The site on this DUF433 domain-containing protein from Anaerolineae posed a mixed chemical problem: its largely helical surface set nonpolar side chains among many carboxylates and several basic groups, all of which an antibody Fv had to accommodate. All structures and outcomes described here were computed by a model, and none was measured.

Target sequence: METILDRHITIDPKICHGRPHLQGHRIRVQDIAVWHERLGMSVDDICTDYNLSLAEVYAALAYYFDYKEAIDTAIEADEAFVEAFKKNNPSQLQEKLKKLRGEENPLSS

Starting design: VH: QVQLVQSGAEVKKPGASVKVSCKASGYTEDILAINWVRQAPGQGLEWIGWIADPEYYLKYNEKFKGRVTMTRDTSISTAYMELSRLRSDDTAVYYCATMTKEYPRQLVYWGQGTLVTVSS VL: DIQMTQSPSSLSASVGDRVTITCKASQNIDDRLAWFQQKPGKAPKALIYSASSLYSGVPSRFSGSGSGTDFTLTISSLQPEDFATYYCQQNRSMPFTFGQGTKLEIK

Predicted complex (target, then binder):
């Protein structure tokens, strides 16, 4: 069953490697899920720290819980990638992560 | 409980780099993130940033952007902070501190500190 | 950045005194304030989180209060081991910031 993508959540193969993300940001739904669910950041903390609206953060969390298994799998794949990359390229990890996050060519604020 | 043990004191010249380590022991499964904080002699405390597990998730204080790199080696429960292009006003004690599952966003357990002296 | 201003910068007090240290934030931080104690040559020790909650093992003579922009740390009956510098810290928004510190000298 497919949910309706609203004005806040989008999928674009050219952004965030096709992962669900916030419209107009390079912030993925899974990033908000990790910050909130794993790192204990409140919704208000996320809004303040990353300059997001309540609507954007709640939309991402709603999407996360609707697609939890798929998104948790994507999070675990990232963890496995980081560990494998570190073993072979320890000095290059942070530069590789910047590219994967799209920080090499950031969107204007 | 979590214990944090840091690497020993360092003396550096201006323009060099320093890499400080912070090894966690005890109930390390409780750790959400390792924060770095510094204190210049006779001065207050200044937050540098945090790094989580996986290493994908980190945040730098913008004051240090471009000069600081935080990394982890999870196989030995160790976090690192590297500061480059050192200046004399980077002389400080550098602390690591944990955020935990019980106390998220709080700097609960602290390492003993690492004195970094930058002088000609 | 949110600036944290402590007062006084230092004070002297006798064992048994009630001591109050204040911390003012440059903007609303809700209850997102922590207090730390630091003795010479030692790392900071966490005392209070969320403005008023004591960590386990912190003596009950320590208490915190306040919200928004104005916060206080109170030591109800000063003990010799309370000689230290005290810092407030906001964690409402990044970068996390500390007050300049309050040095408490006994007698």
């Amino acid at each position: 069953m497919e949910t309706i993508l609203d004005r806040h959540i989008t999928i674009d193969p050219k952004i965030c490697h096709g992962r669900p993300h916030l419209q107009g940001h390079r912030i993925r739904v899974q990033d908000i899920a990790v910050w909130h669910e794993r790192l204990g950041m409140s919704v208000d903390d996320i809004c303040t720290d990353y300059n997001l609206s309540l609507a954007e953060v709640y939309a991402a969390l709603a999407y996360y819980f609707d697609y939890k298994e798929a998104i948790d799998t994507a999070i675990e794949a990232d963890e496995a990638f980081v560990e494998a990359f570190k073993k072979n390229n320890p000095s290059q990890l942070q530069e590789k992560l910047k590219k994967l996050r799209g920080e090499e060519n950031p969107l204007s604020s | 409980q979590v214990q944090l043990v840091q690497s020993g004191a360092e003396v550096k010249k201006p323009g060099a780099s320093v890499k400080v380590s912070c090894k966690a022991s005890g109930y390390t499964e409780d750790i959400l993130a390792i924060n770095w904080v510094r204190q210049a002699p006779g001065q207050g405390l200044e937050w540098i940033g945090w790094i989580a597990d996986p290493e994908y998730y980190l945040k730098y204080n913008e004051k240090f952007k471009g000069r600081v790199t935080m990394t982890r080696d999870t196989s030995i429960s160790t976090a690192y902070m590297e500061l480059s292009r050192l200046r004399s006003d980077d002389t400080a004690v550098y602390y690591c501190a944990t955020m935990t599952k019980e106390y998220p966003r709080q700097l609960v357990y602290w390492g003993q500190g690492t004195l970094v002296t930058v002088s000609s | 950045d949110i600036q944290m201003t402590q007062s006084p910068s230092s004070l002297s007090a006798s064992v048994g005194d009630r001591v109050t240290i204040t911390c003012k934030a440059s903007q609303n931080i809700d209850d997102r304030l922590a207090w730390f104690q630091q003795k010479p040559g030692k790392a900071p020790k966490a005392l209070i989180y969320s403005a008023s909650s004591l960590y386990s093992g912190v003596p009950s003579r320590f208490s915190g209060s306040g919200s928004g922009t104005d916060f206080t740390l109170t030591i109800s009956s000063l003990q010799p081991e309370d000689f230290a510098t005290y810092y407030c810290q906001q964690n409402r928004s990044m970068p996390f910031t500390f007050g300049q510190g309050t040095k408490l000298e006994i007698k």

Numbering is sequential along each chain, with no antibody scheme applied. Binder residues are marked VH or VL, and unmarked residues belong to the target. Each candidate was made from, and compared with, the best design so far, called the template.

The first candidate combined VH p.Pro54Ser, VH p.Tyr57Ile and VL p.Arg92Lys. In CDR-H2, VH Pro54 had rested against Glu79, while VH Tyr57 had hydrogen-bonded to Asp31 and lain against Val34 and Trp35. In CDR-L3, VL Arg92 had touched Asp44, formed a salt bridge with Asp45 and hydrogen-bonded to Thr48. The predicted effect was strongly negative. No reliable binding mode emerged, and this candidate alone could not separate the three substitutions.

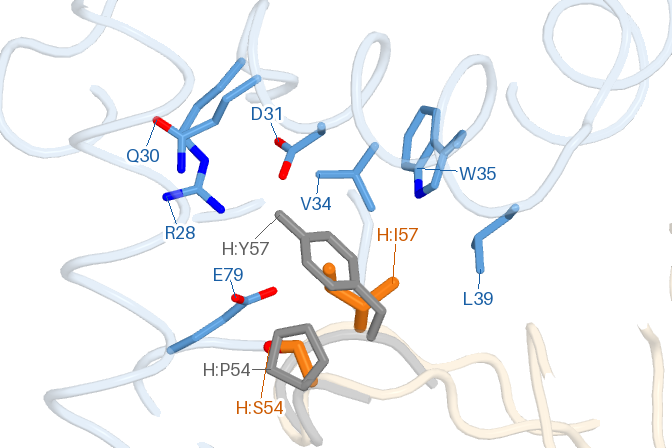
VH p.Tyr57Ile and p.Pro54Ser near Asp31, Val34, Trp35 and Glu79, with old side chains gray, new ones orange and target residues blue. Here and below, any dashes link polar atoms that lie close in one sampled model; some don't hold up in repeat predictions, and the text doesn't count them.

VL p.Arg92Lys was then tested alone, replacing the arginine that engaged Asp44, Asp45 and Thr48. The predicted effect was neutral, and the template stood. The lysine only grazed Thr48 and Asp49, so the arginine's salt bridge appeared dispensable here, which pointed to the VH substitutions as the cause of the preceding loss.

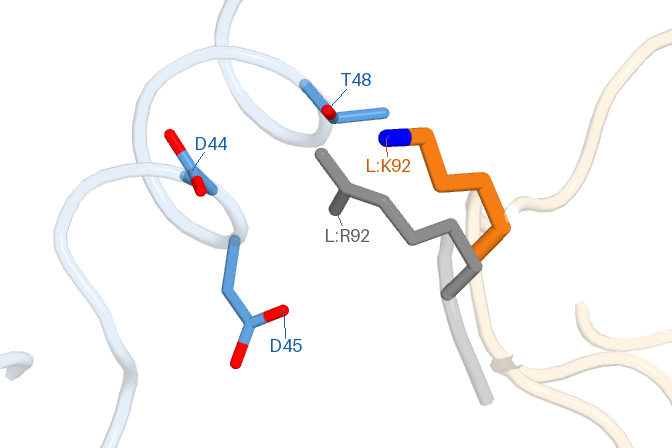
VL p.Arg92Lys with Asp44, Asp45 and Thr48.

VH p.Pro54Leu exchanged the CDR-H2 proline that lay against Glu79. The modelled interface improved, and this candidate became the template. Leucine kept that contact, and framework VH Thr69 now met Gln94. A longer nonpolar side chain or a freer backbone may have seated the loop better, although the contacts explained little.

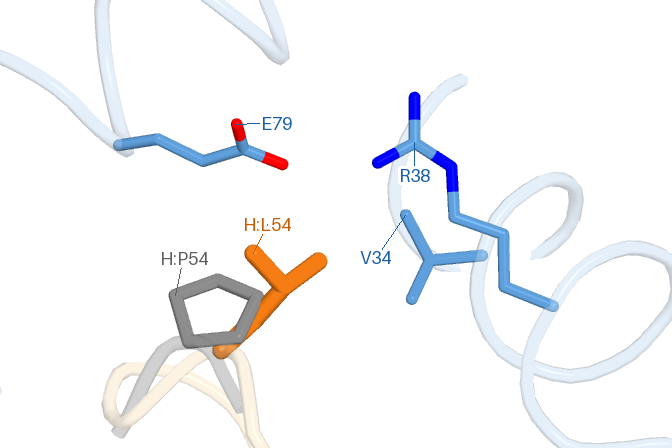
VH p.Pro54Leu with Val34, Arg38 and Glu79.

At the same position, VH p.Leu54Arg replaced the leucine touching Glu79 with a cation. The modelled interface deteriorated sharply, and leucine was retained. The arginine formed a salt bridge with Glu79 but also approached Arg38, and the binder shifted on the target. Repulsion between the two arginines probably outweighed the new ion pair.

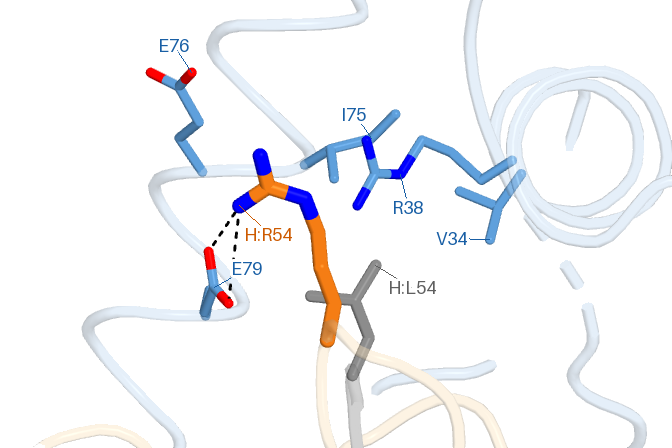
VH p.Leu54Arg between Arg38 and Glu79.

Another candidate joined VH p.Tyr57Pro, VH p.Leu58Arg and VL p.Ser93Met. VH Tyr57 had engaged Asp31, Val34 and Trp35, whereas VH Leu58 had only brushed Gln94 and Arg101, and VL Ser93 had skimmed Thr48 and Asp49. A large negative effect was predicted, and the candidate was dropped. It could not be placed with confidence; loss of the tyrosine was a plausible but unisolated cause.

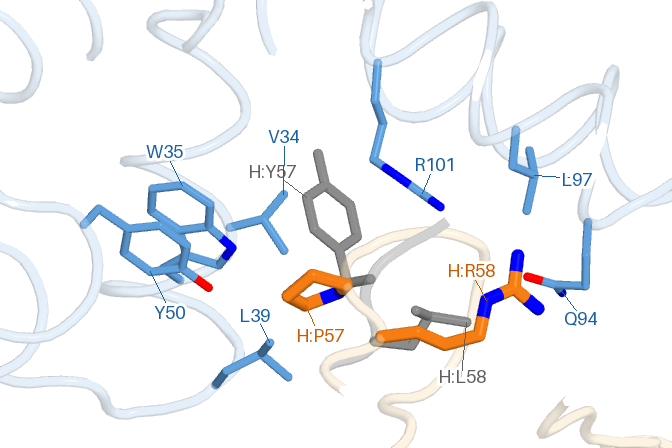
VH p.Tyr57Pro and p.Leu58Arg, overlaid on the template's pose, near Val34, Trp35 and Arg101.

VH p.Ala33Leu, at a CDR-H1 position without a stable target contact, was paired with VL p.Ser93Pro, where serine had skimmed Thr48 and Asp49. The predicted effect was positive, and both entered the template. VH Leu33 reached Leu39, and VL Pro93 settled against Thr48. VL Arg32 and VL Arg92 gained salt bridges with Asp44, although VL Asp30 also neared that carboxylate and VL Arg92 lost its hydrogen bond to Thr48. Added nonpolar burial or a stiffer CDR-L3 could have accounted for the gain.

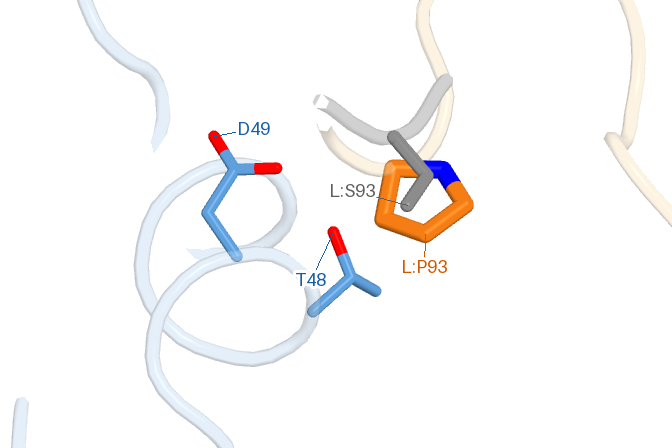
VL p.Ser93Pro beside Thr48 and Asp49.

VH p.Arg105Ile removed the CDR-H3 arginine that formed salt bridges with both Asp45 and Asp49. The modelled interface deteriorated severely, so arginine stayed. No dependable pose was found. Isoleucine could offer these neighboring carboxylates neither charge nor hydrogen bonds, which suggested that the arginine was an anchor.

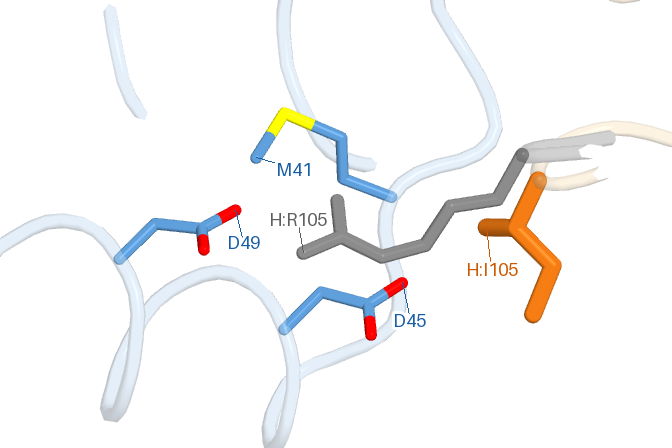
VH p.Arg105Ile, overlaid on the template's pose, with Met41, Asp45 and Asp49.

VH p.Ala52Leu and VL p.Met94Trp enlarged two contact residues. VH Ala52 had touched Leu39, while VL Met94 had lain against Asp49 and Tyr50, with a backbone hydrogen bond to Asp49. The predicted effect was strongly negative, and neither was kept. VH Leu52 still met Leu39, and VL Trp94 touched and hydrogen-bonded to Asp49, but the Tyr50 contact and the salt bridge from VL Arg32 to Asp44 disappeared. Crowding at either position was possible, although these modest changes did not explain so large a loss.

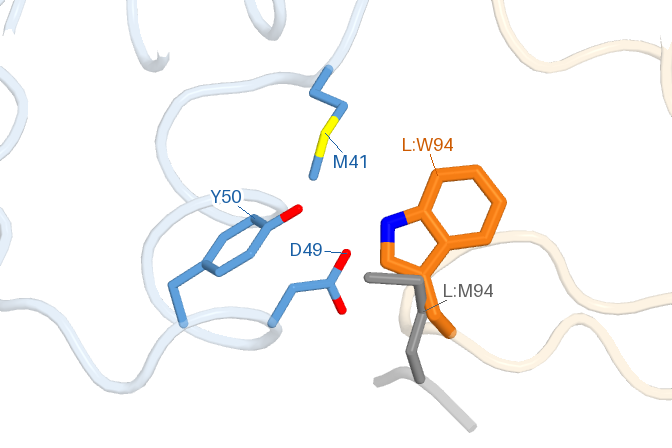
VL p.Met94Trp with Met41, Asp49 and Tyr50.

Next came VH p.Tyr56Asp, p.Tyr57Gly and p.Arg105Lys. VH Tyr56 had touched Arg28, Leu100 and Arg101, hydrogen-bonding to both arginines; VH Tyr57 had engaged Asp31, Val34 and Trp35; and VH Arg105 had paired with Asp45 and Asp49. The modelled interface deteriorated greatly, leaving the template in place. The complex had no credible pose. Removing two aromatic rings was probably costly, and whether lysine alone could serve at VH 105 remained unknown.

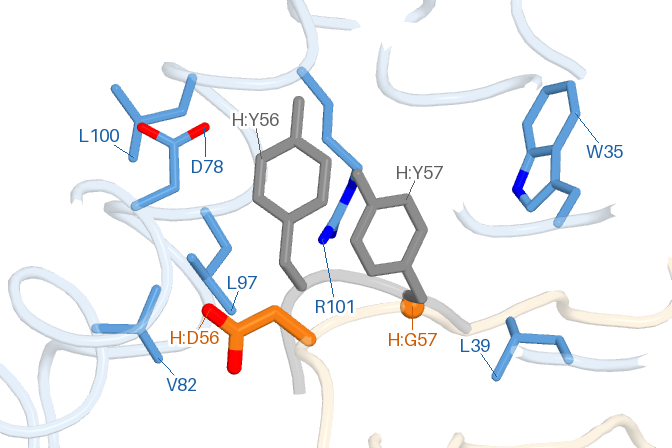
VH p.Tyr56Asp and p.Tyr57Gly, overlaid on the template's pose, near Trp35, Leu100 and Arg101.

VH p.Tyr57Leu was tested singly, replacing the tyrosine that bonded to Asp31 and covered Val34 and Trp35. The predicted effect was large and negative, and tyrosine remained. Leucine reached only Val34, and the adjacent VH Tyr56 lost its contacts with Arg28 and its packing on Arg101. Hydrophobicity alone thus seemed insufficient where the tyrosine had supplied both a ring and a hydroxyl.

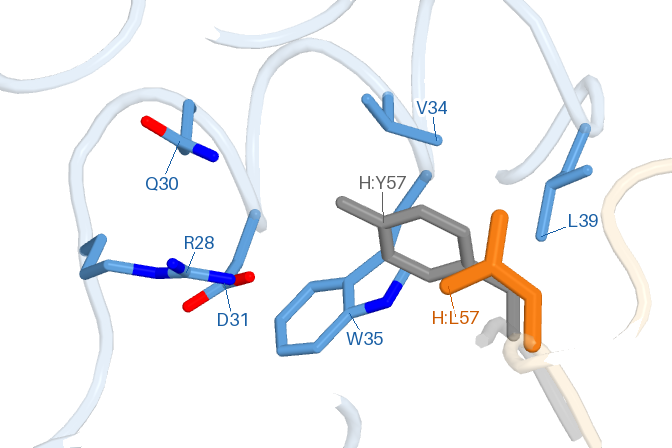
VH p.Tyr57Leu with Asp31, Val34 and Trp35.

A further candidate carried VH p.Asp53Asn, VH p.Glu55Tyr and VL p.Arg32Asn. VH Asp53 had made no lasting contact, and VH Glu55 had formed a salt bridge with Lys86. In CDR-L1, VL Arg32 had hydrogen-bonded to Ser42 and paired with Asp44 and Asp45. The modelled interface improved, and all three were carried forward. VH Tyr55 lay across Glu79, Val82, Glu83 and Leu97, with a hydrogen bond to Glu83 and backbone hydrogen bonds to Glu79 and Arg101. VH Tyr56 left Arg28 and met Asp78, while VH Asn53 just grazed Glu79. VL Asn32 held no steady contact, but VL Arg92 took over the bond to Ser42. The broad tyrosine contact and the removal of two carboxylates near an acidic helix were both plausible contributors.

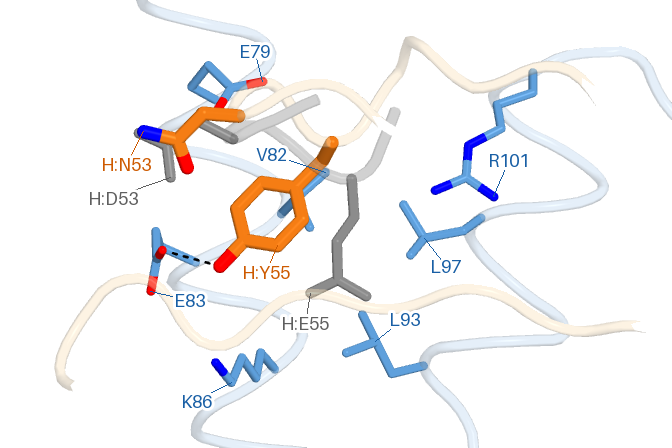
VH p.Glu55Tyr and p.Asp53Asn with Glu79, Val82, Glu83 and Leu97.

VH p.Leu58Glu and VL p.Met94Lys placed charges where leucine had rested on Arg101 and methionine had touched and backbone-bonded to Asp49. A negative effect was predicted, and the pair was discarded. VL Lys94 added a salt bridge with Asp49, but VH Glu58 made only glancing contacts. The pose moved, separating VH Leu54 from Val34 and Glu79 and bringing VH Tyr55 against Arg38. The new ion pair apparently did not repay the disturbed CDR-H2 packing.

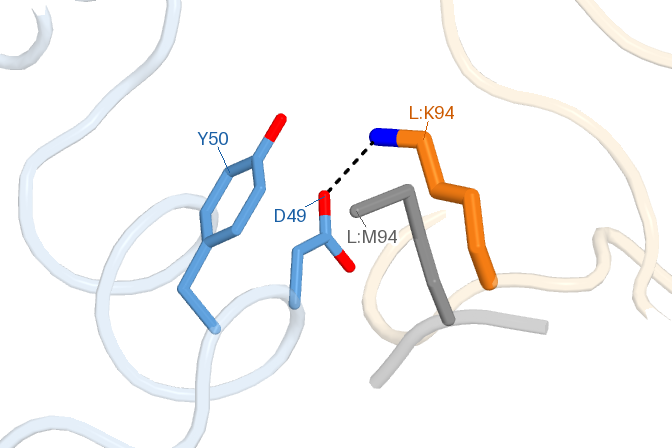
VL p.Met94Lys with Asp49 and Tyr50.

VH p.Tyr55Glu and VL p.Pro93Ser restored two starting residues, replacing the tyrosine spread over Glu79, Val82, Glu83 and Leu97 and the proline on Thr48. The modelled interface deteriorated, and the template was unchanged. VH Glu55 regained Lys86 and VH Tyr56 returned to Arg28, but VL Ser93 scarcely reached the target and VH Leu54 lost Val34. Packing appeared to be worth more than the recovered salt bridge, although the two reversions were not separated.

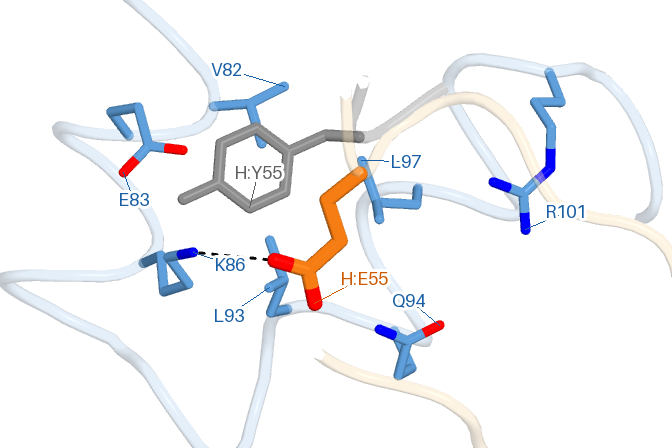
VH p.Tyr55Glu with Val82, Glu83, Lys86 and Leu97.

VH p.Asn53Phe and VH p.Pro104Arg altered an asparagine that grazed Glu79 and a CDR-H3 proline that sat against Gly40. The predicted effect was negative, and neither was adopted. VH Phe53 found no stable partner, and VH Arg104 merely kept the Gly40 contact. The binder shifted, again pulling VH Leu54 off Val34 and Glu79, so the extra bulk may have displaced useful contacts without adding its own.

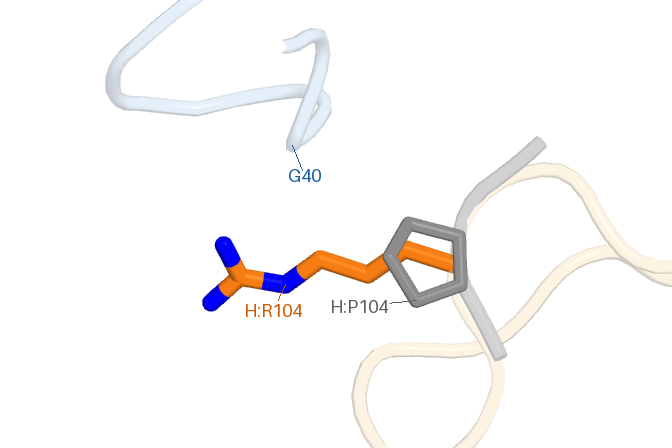
VH p.Pro104Arg beside Gly40.

VH p.Ala52Ile, p.Leu54Val and p.Tyr57Phe were applied together. VH Ala52 had touched Leu39, VH Leu54 had met Val34 and Glu79, and VH Tyr57 had bonded to Asp31 while contacting Val34, Trp35 and Leu39. The modelled interface deteriorated drastically, and the template was kept. No pose could be assigned with confidence. Phenylalanine lacked the hydroxyl for Asp31, but the two β-branched residues could equally have distorted the loop.

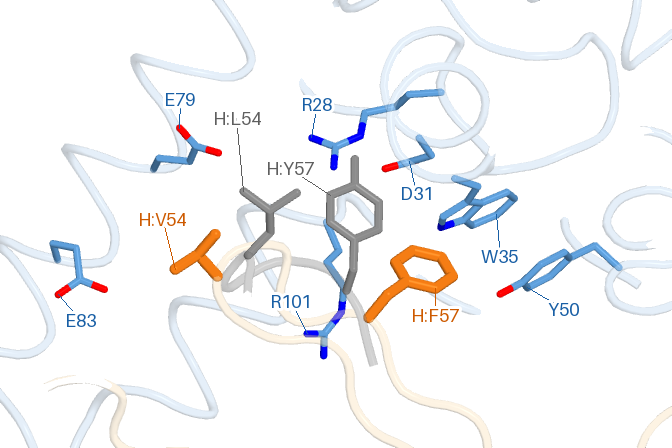
VH p.Tyr57Phe and p.Leu54Val with Asp31, Trp35 and Glu79.

The best design overall therefore carried VH p.Ala33Leu, p.Asp53Asn, p.Pro54Leu and p.Glu55Tyr, together with VL p.Arg32Asn and p.Ser93Pro. Its interface was modelled with confidence and was predicted to be far better than that of the starting design.

Final design: VH: QVQLVQSGAEVKKPGASVKVSCKASGYTEDILLINWVRQAPGQGLEWIGWIANLYYYLKYNEKFKGRVTMTRDTSISTAYMELSRLRSDDTAVYYCATMTKEYPRQLVYWGQGTLVTVSS VL: DIQMTQSPSSLSASVGDRVTITCKASQNIDDNLAWFQQKPGKAPKALIYSASSLYSGVPSRFSGSGSGTDFTLTISSLQPEDFATYYCQQNRPMPFTFGQGTKLEIK

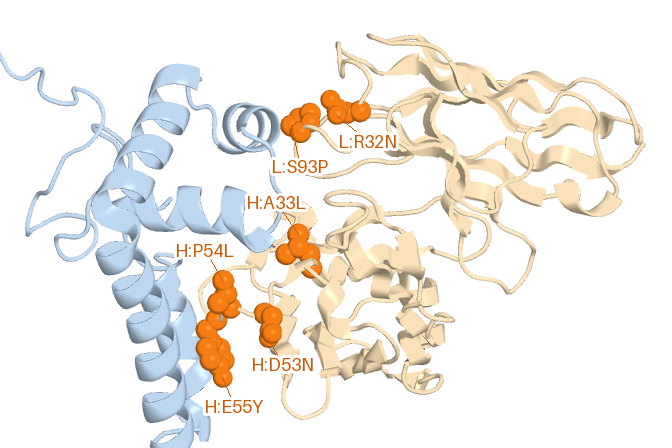
The final complex, with the target pale blue, the binder pale orange and side chains that differ from the start as orange spheres.

The predictions favored two anchors, each supported by a single substitution: tyrosine at VH 57, facing Asp31, Val34 and Trp35, and arginine at VH 105, bridging Asp45 and Asp49. Around them they favored nonpolar packing, with leucine at VH 54 against Val34 and Glu79, and with VH Leu33, VH Trp50 and a small VH Ala52 around Leu39. The preferred combinations also placed tyrosines at VH 55 and VH 56 along the helical surface bearing Val82, Leu97 and Leu100, and proline at VL 93 against Thr48.

The predictions disfavored a nonpolar residue at VH 105, an aliphatic one at VH 57 and a cation at VH 54 beside Arg38. Added bulk at VH 52 and replacement of VL Met94 also fared poorly, though only in combinations. Despite the target's many charges, an extra salt bridge was not worth seeking in these models when it came at the cost of CDR-H2 packing.